# Side-chain replacements in a minibinder against adenylyl-sulfate kinase

The target was adenylyl-sulfate kinase from *Streptomyces*.

Target sequence: MPVPARPGATVWLTGLPGAGTSGIAAELAARIRAEGHRAEVLDGDEIDAGLPAGPGSSRADRDARVRRVGMVAEVLARNGVIVLVPDRAPGRDARDGVRLRHDLARVPYLEVHVAAPVAARAAREAGGLPTRRAAGAPAGAAGVTGVAGDPYEPPDCPDLRLETHRRTPAESADAVHALLTERGLL

Starting binder: MEEIEKELKEQMKAISKIVFRILLESIGDEEELKKEIEEMREDLLELFKEEEEERKKREKRKRR

Predicted complex (target, then binder):
């Protein structure tokens, strides 16, 4: 008889645009499923589809989205799913609120900071669709986080920091998998 | 106002469908699955209400 009370976990992959969070989540989900566990990638954009979040995406609107995604993740995770959330989630307070929700529900929560050097992000953006705010954009609007009007606040104490310029997506997924194993979640 | 409520209902429906599909294998009791989804819906509605109150406060301060 399966043990119905064993909780899953939420793994939140946060980082600047171009950091590769979605690729890491996909690789990790495939591996976890191949090992016989329940894994799901939760795309925050799909959850927010249809909500009137406002066109400007104020910090408050972005934080609200993160809280909604975090609530759905907690519901899935408390029911035995390993939930992988590849979402920038720029506001630290909102991310800390998601962690608190999981802690209060006694559901494991792991924050993975997917870090890429500015030079590697710039090269990646140059190869794709660059933003109008690439090189030459006014510094005050975009800040160091690369998104105008929505600066990214790195996590203070992530459970894992990945430097993706030195790793393939599969190697990054291996690192997260090792963390989950060390924590007894796999 | 009715457009916002309609959009919220559409998102609630989409999220509920995703969660139902995923959890169907984990929760063998259909009544328990329905309870999980209803609790999630109530929590989402509370978050929406909080977001509306915060938006109204921001707009009120900007008018000063």
């Amino acid at each position: 008889m399966p043990v119905p009370a064993r909780p899953g976990a939420t793994v939140w992959l946060t980082g600047l645009p171009g950091a590769g969070t979605s690729g890491i989540a996909a690789e990790l989900a495939a591996r976890i499923r191949a090992e016989g566990h329940r894994a799901e990638v939760l795309d925050g954009d799909e959850i927010d589809a249809g909500l009137p979040a406002g066109p400007g995406s104020s910090r408050a609107d972005r934080d609200a989205r993160v809280r909604r995604v975090g609530m759905v993740a907690e519901v899935l995770a408390r029911n035995g799913v390993i939930v992988l959330v590849p979402d920038r989630a720029p506001g630290r307070d909102a991310r800390d609120g998601v962690r608190l929700r999981h802690d209060l529900a006694r559901v494991p929560y792991l924050e993975v900071h997917v870090a890429a050097p500015v030079a590697a992000r710039a090269a990646r953006e140059a190869g794709g669709l660059p933003t109008r705010r690439a090189a030459g954009a006014p510094a005050g609007a975009a800040g160091v986080t690369g998104v105008a009007g929505d600066p990214y606040e790195p996590p203070d104490c992530p459970d894992l920091r990945l430097e993706t310029h030195r790793r393939t997506p599969a190697e990054s997924a291996d690192a997260v998998h090792a963390l989950l194993t060390e924590r007894g979640l796999l | 106002m009715e457009e916002i409520e309609k959009e919220l209902k559409e998102q609630m429906k989409a999220i509920s469908k995703i969660v139902f599909r995923i959890l169907l294998e984990s929760i063998g009791d259909e009544e328990e699955l329905k309870k999980e989804i209803e609790e999630m819906r109530e929590d989402l509605l509370e978050l929406f209400k909080e977001e509306e109150e915060e938006r109204k406060k921001r707009e009120k301060r900007k008018r000063r």

All structures and binding changes here were computed by a model, not measured.

## The binder's loop and first helix

The first candidate carried I27→Q in the binder's loop, where the isoleucine rested against target N79. Computed binding went down, so the starting sequence remained the working design. The model could not place the variant reliably, leaving the cause uncertain, though the loop may have benefited from a nonpolar side chain here.

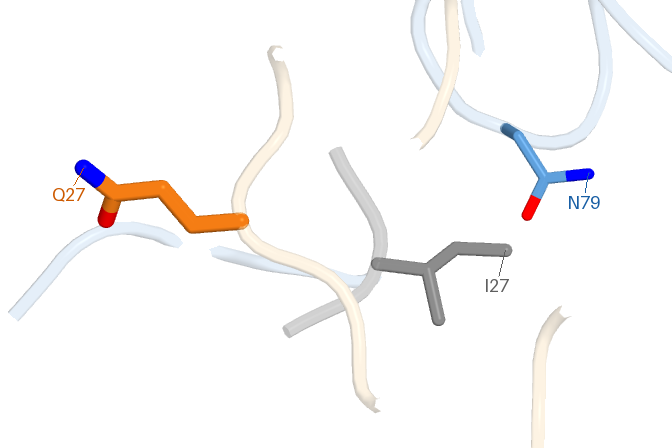
I27→Q overlaid on the earlier pose near target N79, with the old side chain gray, the new one orange and target residues blue. These views use one predicted model apiece and draw its polar contacts as dashes; some don't hold up in repeat predictions, and the text doesn't count them.

Nearby, E25→G replaced a loop glutamate that formed a salt bridge with target R38. Predicted binding hardly moved, and the replacement was not kept. Glycine only grazed R38, suggesting that the bridge had been worth little, as is common for charge pairs exposed to water.

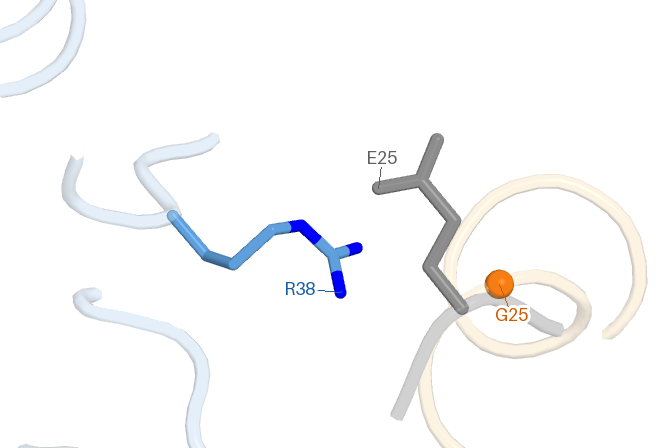
E25→G beside target R38.

In the binder's first helix, Q11→L changed a glutamine lying against target L51. This was predicted to boost binding and became part of the working design. The leucine touched target I47 as well as L51, and its backbone hydrogen-bonded to that of target G50. Binder I15 also gained contact with target V72. A nonpolar side chain probably suited these greasy neighbors better than an amide did.

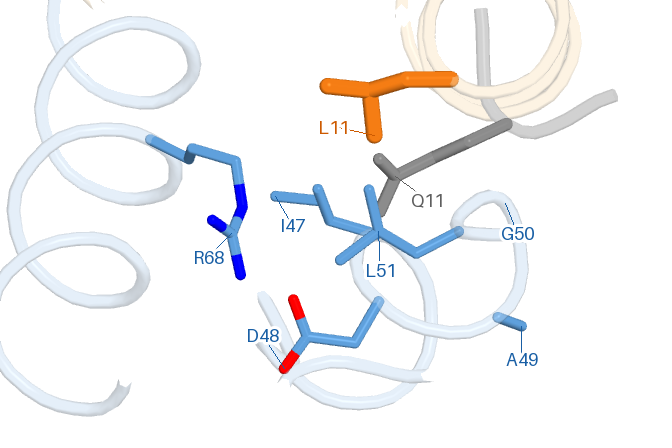
Q11→L among target I47, G50, L51 and R68.

## The second helix and the loop leading into it

M40→F put an aromatic ring in the binder's second helix, where methionine lay across target M71, V72 and V75. Computed binding fell, and methionine stayed. Phenylalanine reached the same residues, but binder E7, E10 and L11 lost contacts with target L51, P52 and I47, respectively. The rigid ring may have changed how the whole binder sat.

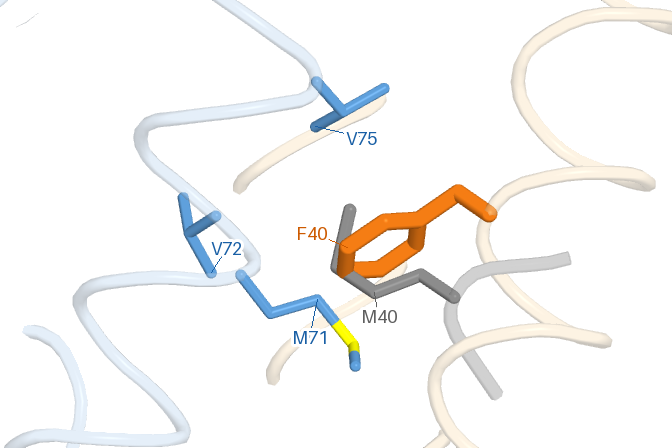
M40→F against target M71, V72 and V75.

The next candidate, M40→K, offered a flexible, charged side chain to that same hydrophobic patch. It was predicted to diminish binding sharply and was dropped. No dependable pose emerged, but burying a positive charge among nonpolar residues would plausibly be costly.

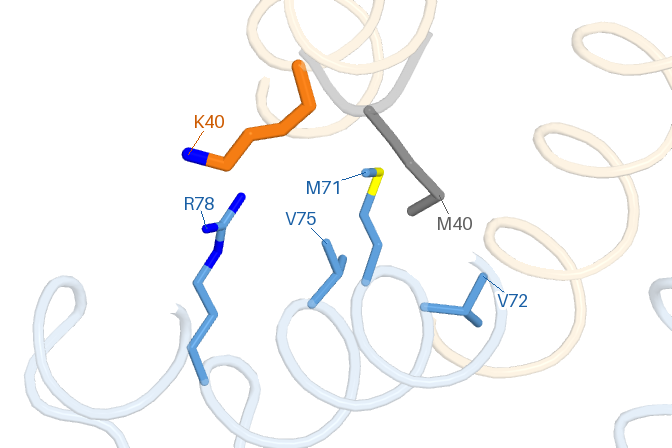
M40→K overlaid on the earlier pose, with target M71, V72, V75 and R78.

S26→P/E51→I changed two binder sites together: a loop serine that hydrogen-bonded to target R38, and a second-helix glutamate that touched target A64. Computed binding went far down, and the pair was not adopted. The modelled complex was too uncertain to interpret, and this candidate alone could not show which replacement was responsible.

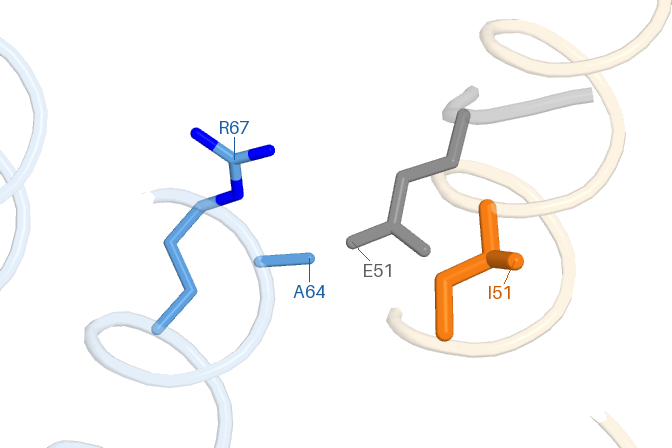
E51→I from the paired replacement, overlaid on the earlier pose near target A64 and R67.

E51→I was then tried by itself, again replacing the glutamate beside target A64. Computed binding went up, and the working design took on the isoleucine. It covered target A60 as well as A64, whose small methyl side chains likely favored a hydrophobic partner. Binder E7 also settled against target P52 and A53. By inference, proline had been the problem in the pair, perhaps because it constrained the loop backbone.

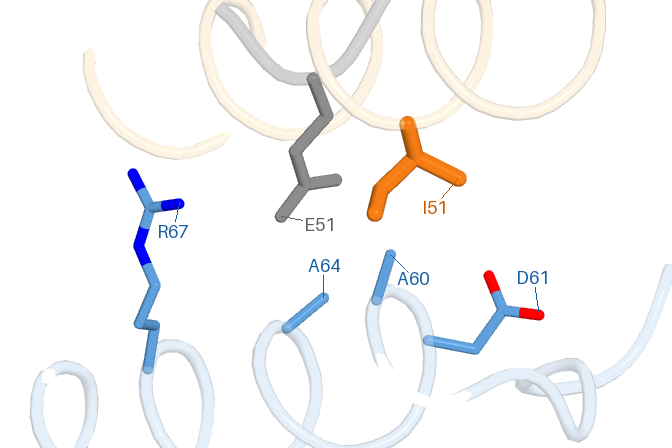
E51→I with target A60, D61, A64 and R67.

Also in the second helix, F48→E substituted an acid for the ring that contacted target L51. The model predicted diminished binding, so phenylalanine was retained. The glutamate formed a salt bridge with target R68, but the L51 contact disappeared, as did binder E7's contacts with target P52 and A53. The new charge pair apparently did not repay the lost hydrophobic packing.

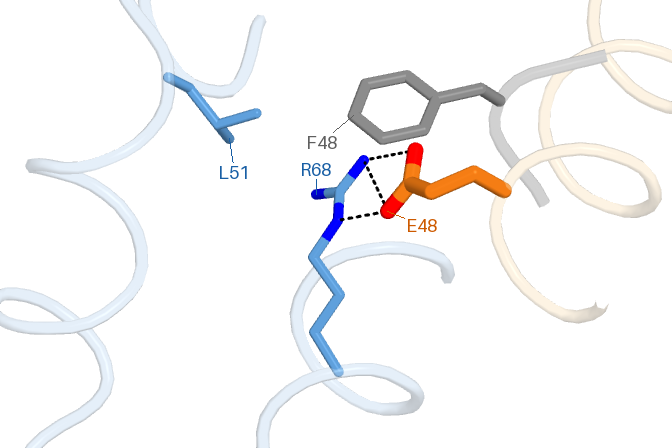
F48→E with target L51 and R68.

M40→F came up again, now with I51 in the binder and the methionine still touching target M71, V72 and V75. Computed binding dropped steeply, and the candidate was set aside. The ring kept those neighbors while binder E7 came away from target P52 and A53, again suggesting a shifted fit.

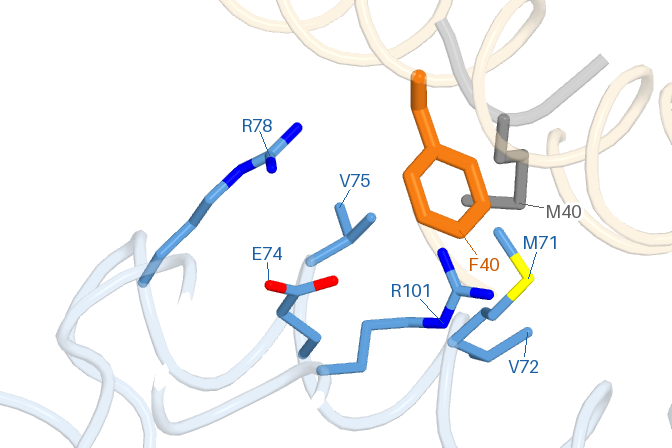
M40→F amid target M71, V72, E74, V75, R78 and R101.

With M40→Y, a ring bearing a hydroxyl took the methionine's place on that patch. This was predicted to diminish binding greatly, and the working design stayed as it was. Tyrosine touched target M71, E74 and V75 and hydrogen-bonded to E74 and R78, but no longer reached V72. Its added hydrogen bonds seemingly could not make up for a poorly matched shape.

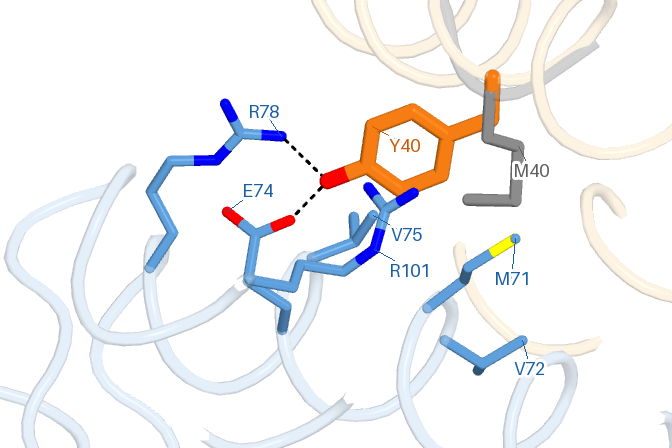
M40→Y amid target M71, V72, E74, V75, R78 and R101.

## Polar contacts along both helices

Near the binder's N-terminus, E7→N shortened a side chain that lay against target P52 and A53 and hydrogen-bonded to the A53 backbone. Computed binding was about the same, and glutamate was kept. Asparagine held on to P52 alone. The A53 contacts therefore seemed dispensable, so their loss in earlier candidates was more likely a symptom than the cause of those declines.

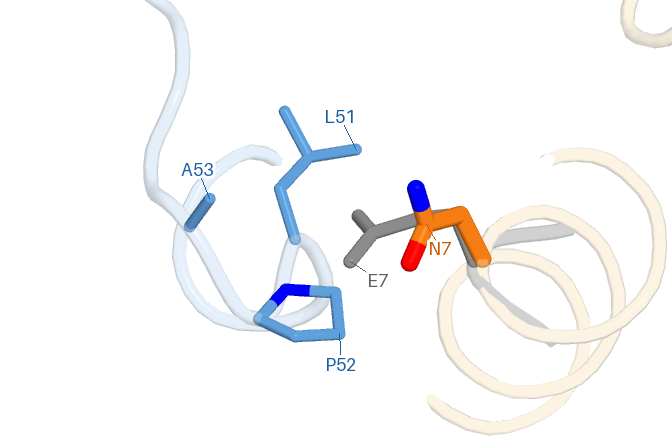
E7→N next to target L51, P52 and A53.

D43→W replaced a second-helix aspartate that touched target M71 and formed a salt bridge with target R101. The prediction showed no real change in binding, and tryptophan was not carried forward. It gave up the bridge and leaned on target R67 and M71, so gains and losses may have cancelled. A large ring was evidently easier to accommodate here than at binder position 40.

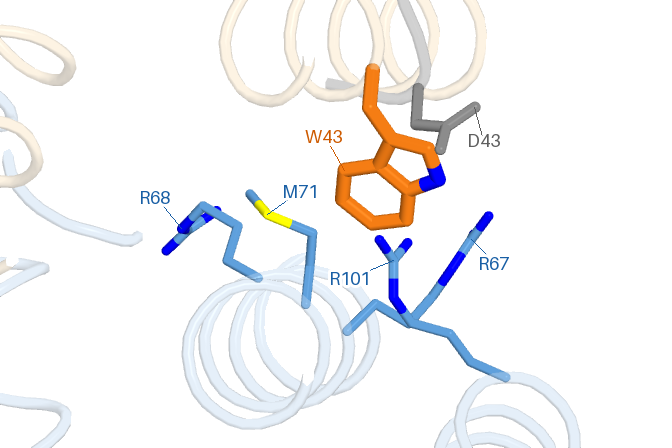
D43→W with target R67, R68, M71 and R101.

E36→Q/I37→M altered neighbors early in the second helix. The glutamate had packed and paired its charge with target R78 and hydrogen-bonded to target N79, while the isoleucine had no consistent target contact. Together the replacements were predicted to boost binding, and both entered the working design. Glutamine preserved the packing and the hydrogen bond, binder E39 took over the salt bridge to R78, and the new methionine just brushed target V75. These modest shifts did not clearly explain the gain, and neither replacement was tested alone.

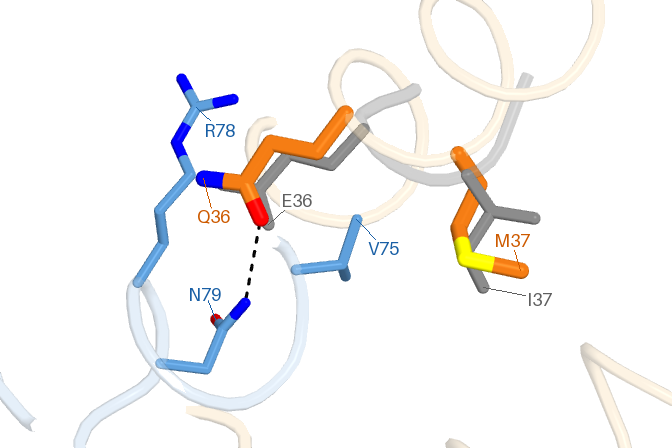
E36→Q/I37→M near target V75, R78 and N79.

## In and around the hydrophobic center

On this updated binder, M40→F replaced a methionine that now contacted target M71 and V72. Computed binding went down heavily, and methionine remained. The ring added target V75, but binder E10 lost target P52, and binder E7 and L11 lost their hydrogen bonds to the target backbone. In every background tested, phenylalanine thus appeared to fit locally at the expense of the first helix's seating.

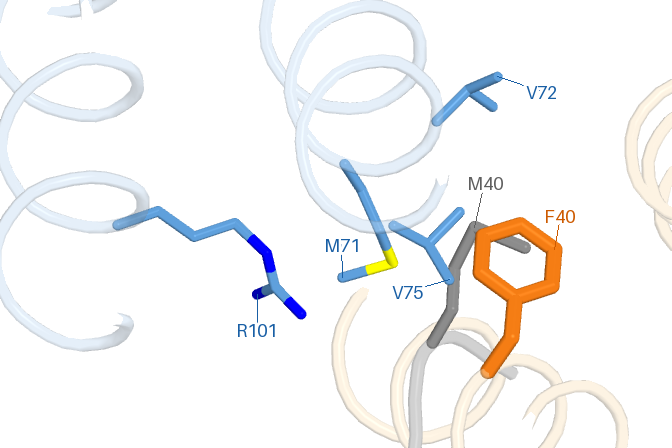
M40→F with target M71, V72, V75 and R101.

Back in the loop, S26→V removed the hydroxyl from a residue that both touched and hydrogen-bonded to target R38. Predicted binding held steady, and serine stayed in place. Valine maintained the contact without the hydrogen bond. That supported the idea that proline's earlier effect came from backbone geometry rather than from losing this bond.

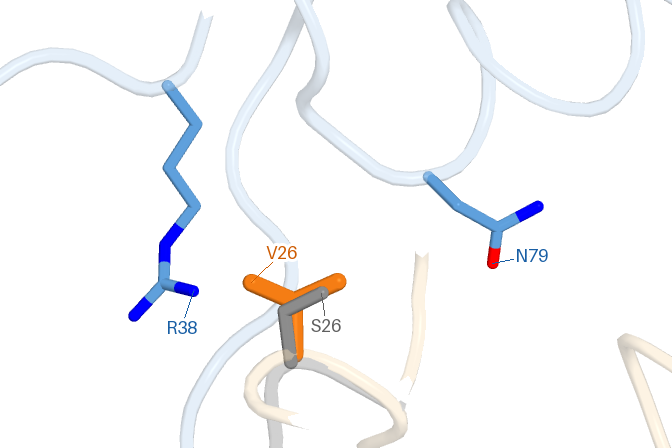
S26→V beside target R38 and N79.

F20→R introduced a charge at a first-helix position with no lasting target contact. Computed binding was essentially unchanged, and the replacement was left out. Arginine found no steady partner on the target either, which probably explained the indifference.

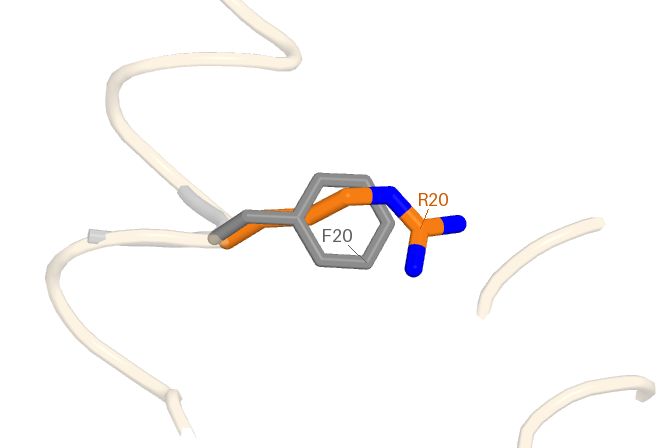
F20→R, with no target residue near enough to be drawn.

## The interface as a whole

The best design carried Q11→L/E36→Q/I37→M/E51→I. Its computed binding was far above that of the starting binder, and its interface was modelled with confidence.

Final binder: MEEIEKELKELMKAISKIVFRILLESIGDEEELKKQMEEMREDLLELFKEIEEERKKREKRKRR

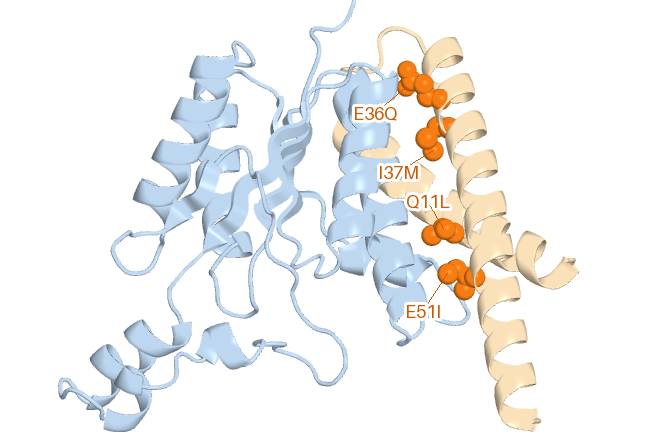
The final complex, with the target pale blue, the binder pale orange and side chains that differ from the start as orange spheres.

The predictions favored a hydrophobic face spread across both binder helices. Binder L11 and F48 met target L51, while binder I15, I18, V19, I22 and L23 covered target I47, V72, L76 and V81. Binder L44, L47 and I51 followed the target helix from M71 back to A60. Aliphatic side chains were preferred to the original polar ones at binder positions 11 and 51. Position 40 did best with methionine, probably because it was both nonpolar and flexible.

Around that face, binder R21, E39, D43 and E50 paired with target E46, R78, R101 and R67, respectively. Binder Q36 hydrogen-bonded to target N79 and was favored in combination with M37. The polar bonds at binder positions 7, 25, 26 and 43 could each be given up with little predicted effect. The predictions argued against aromatic rings or lysine at binder position 40, glutamate at 48, glutamine at 27 and, by inference, proline at 26. Above all, they favored preserving well-fitted hydrophobic packing over trading it for a new salt bridge or hydrogen bond.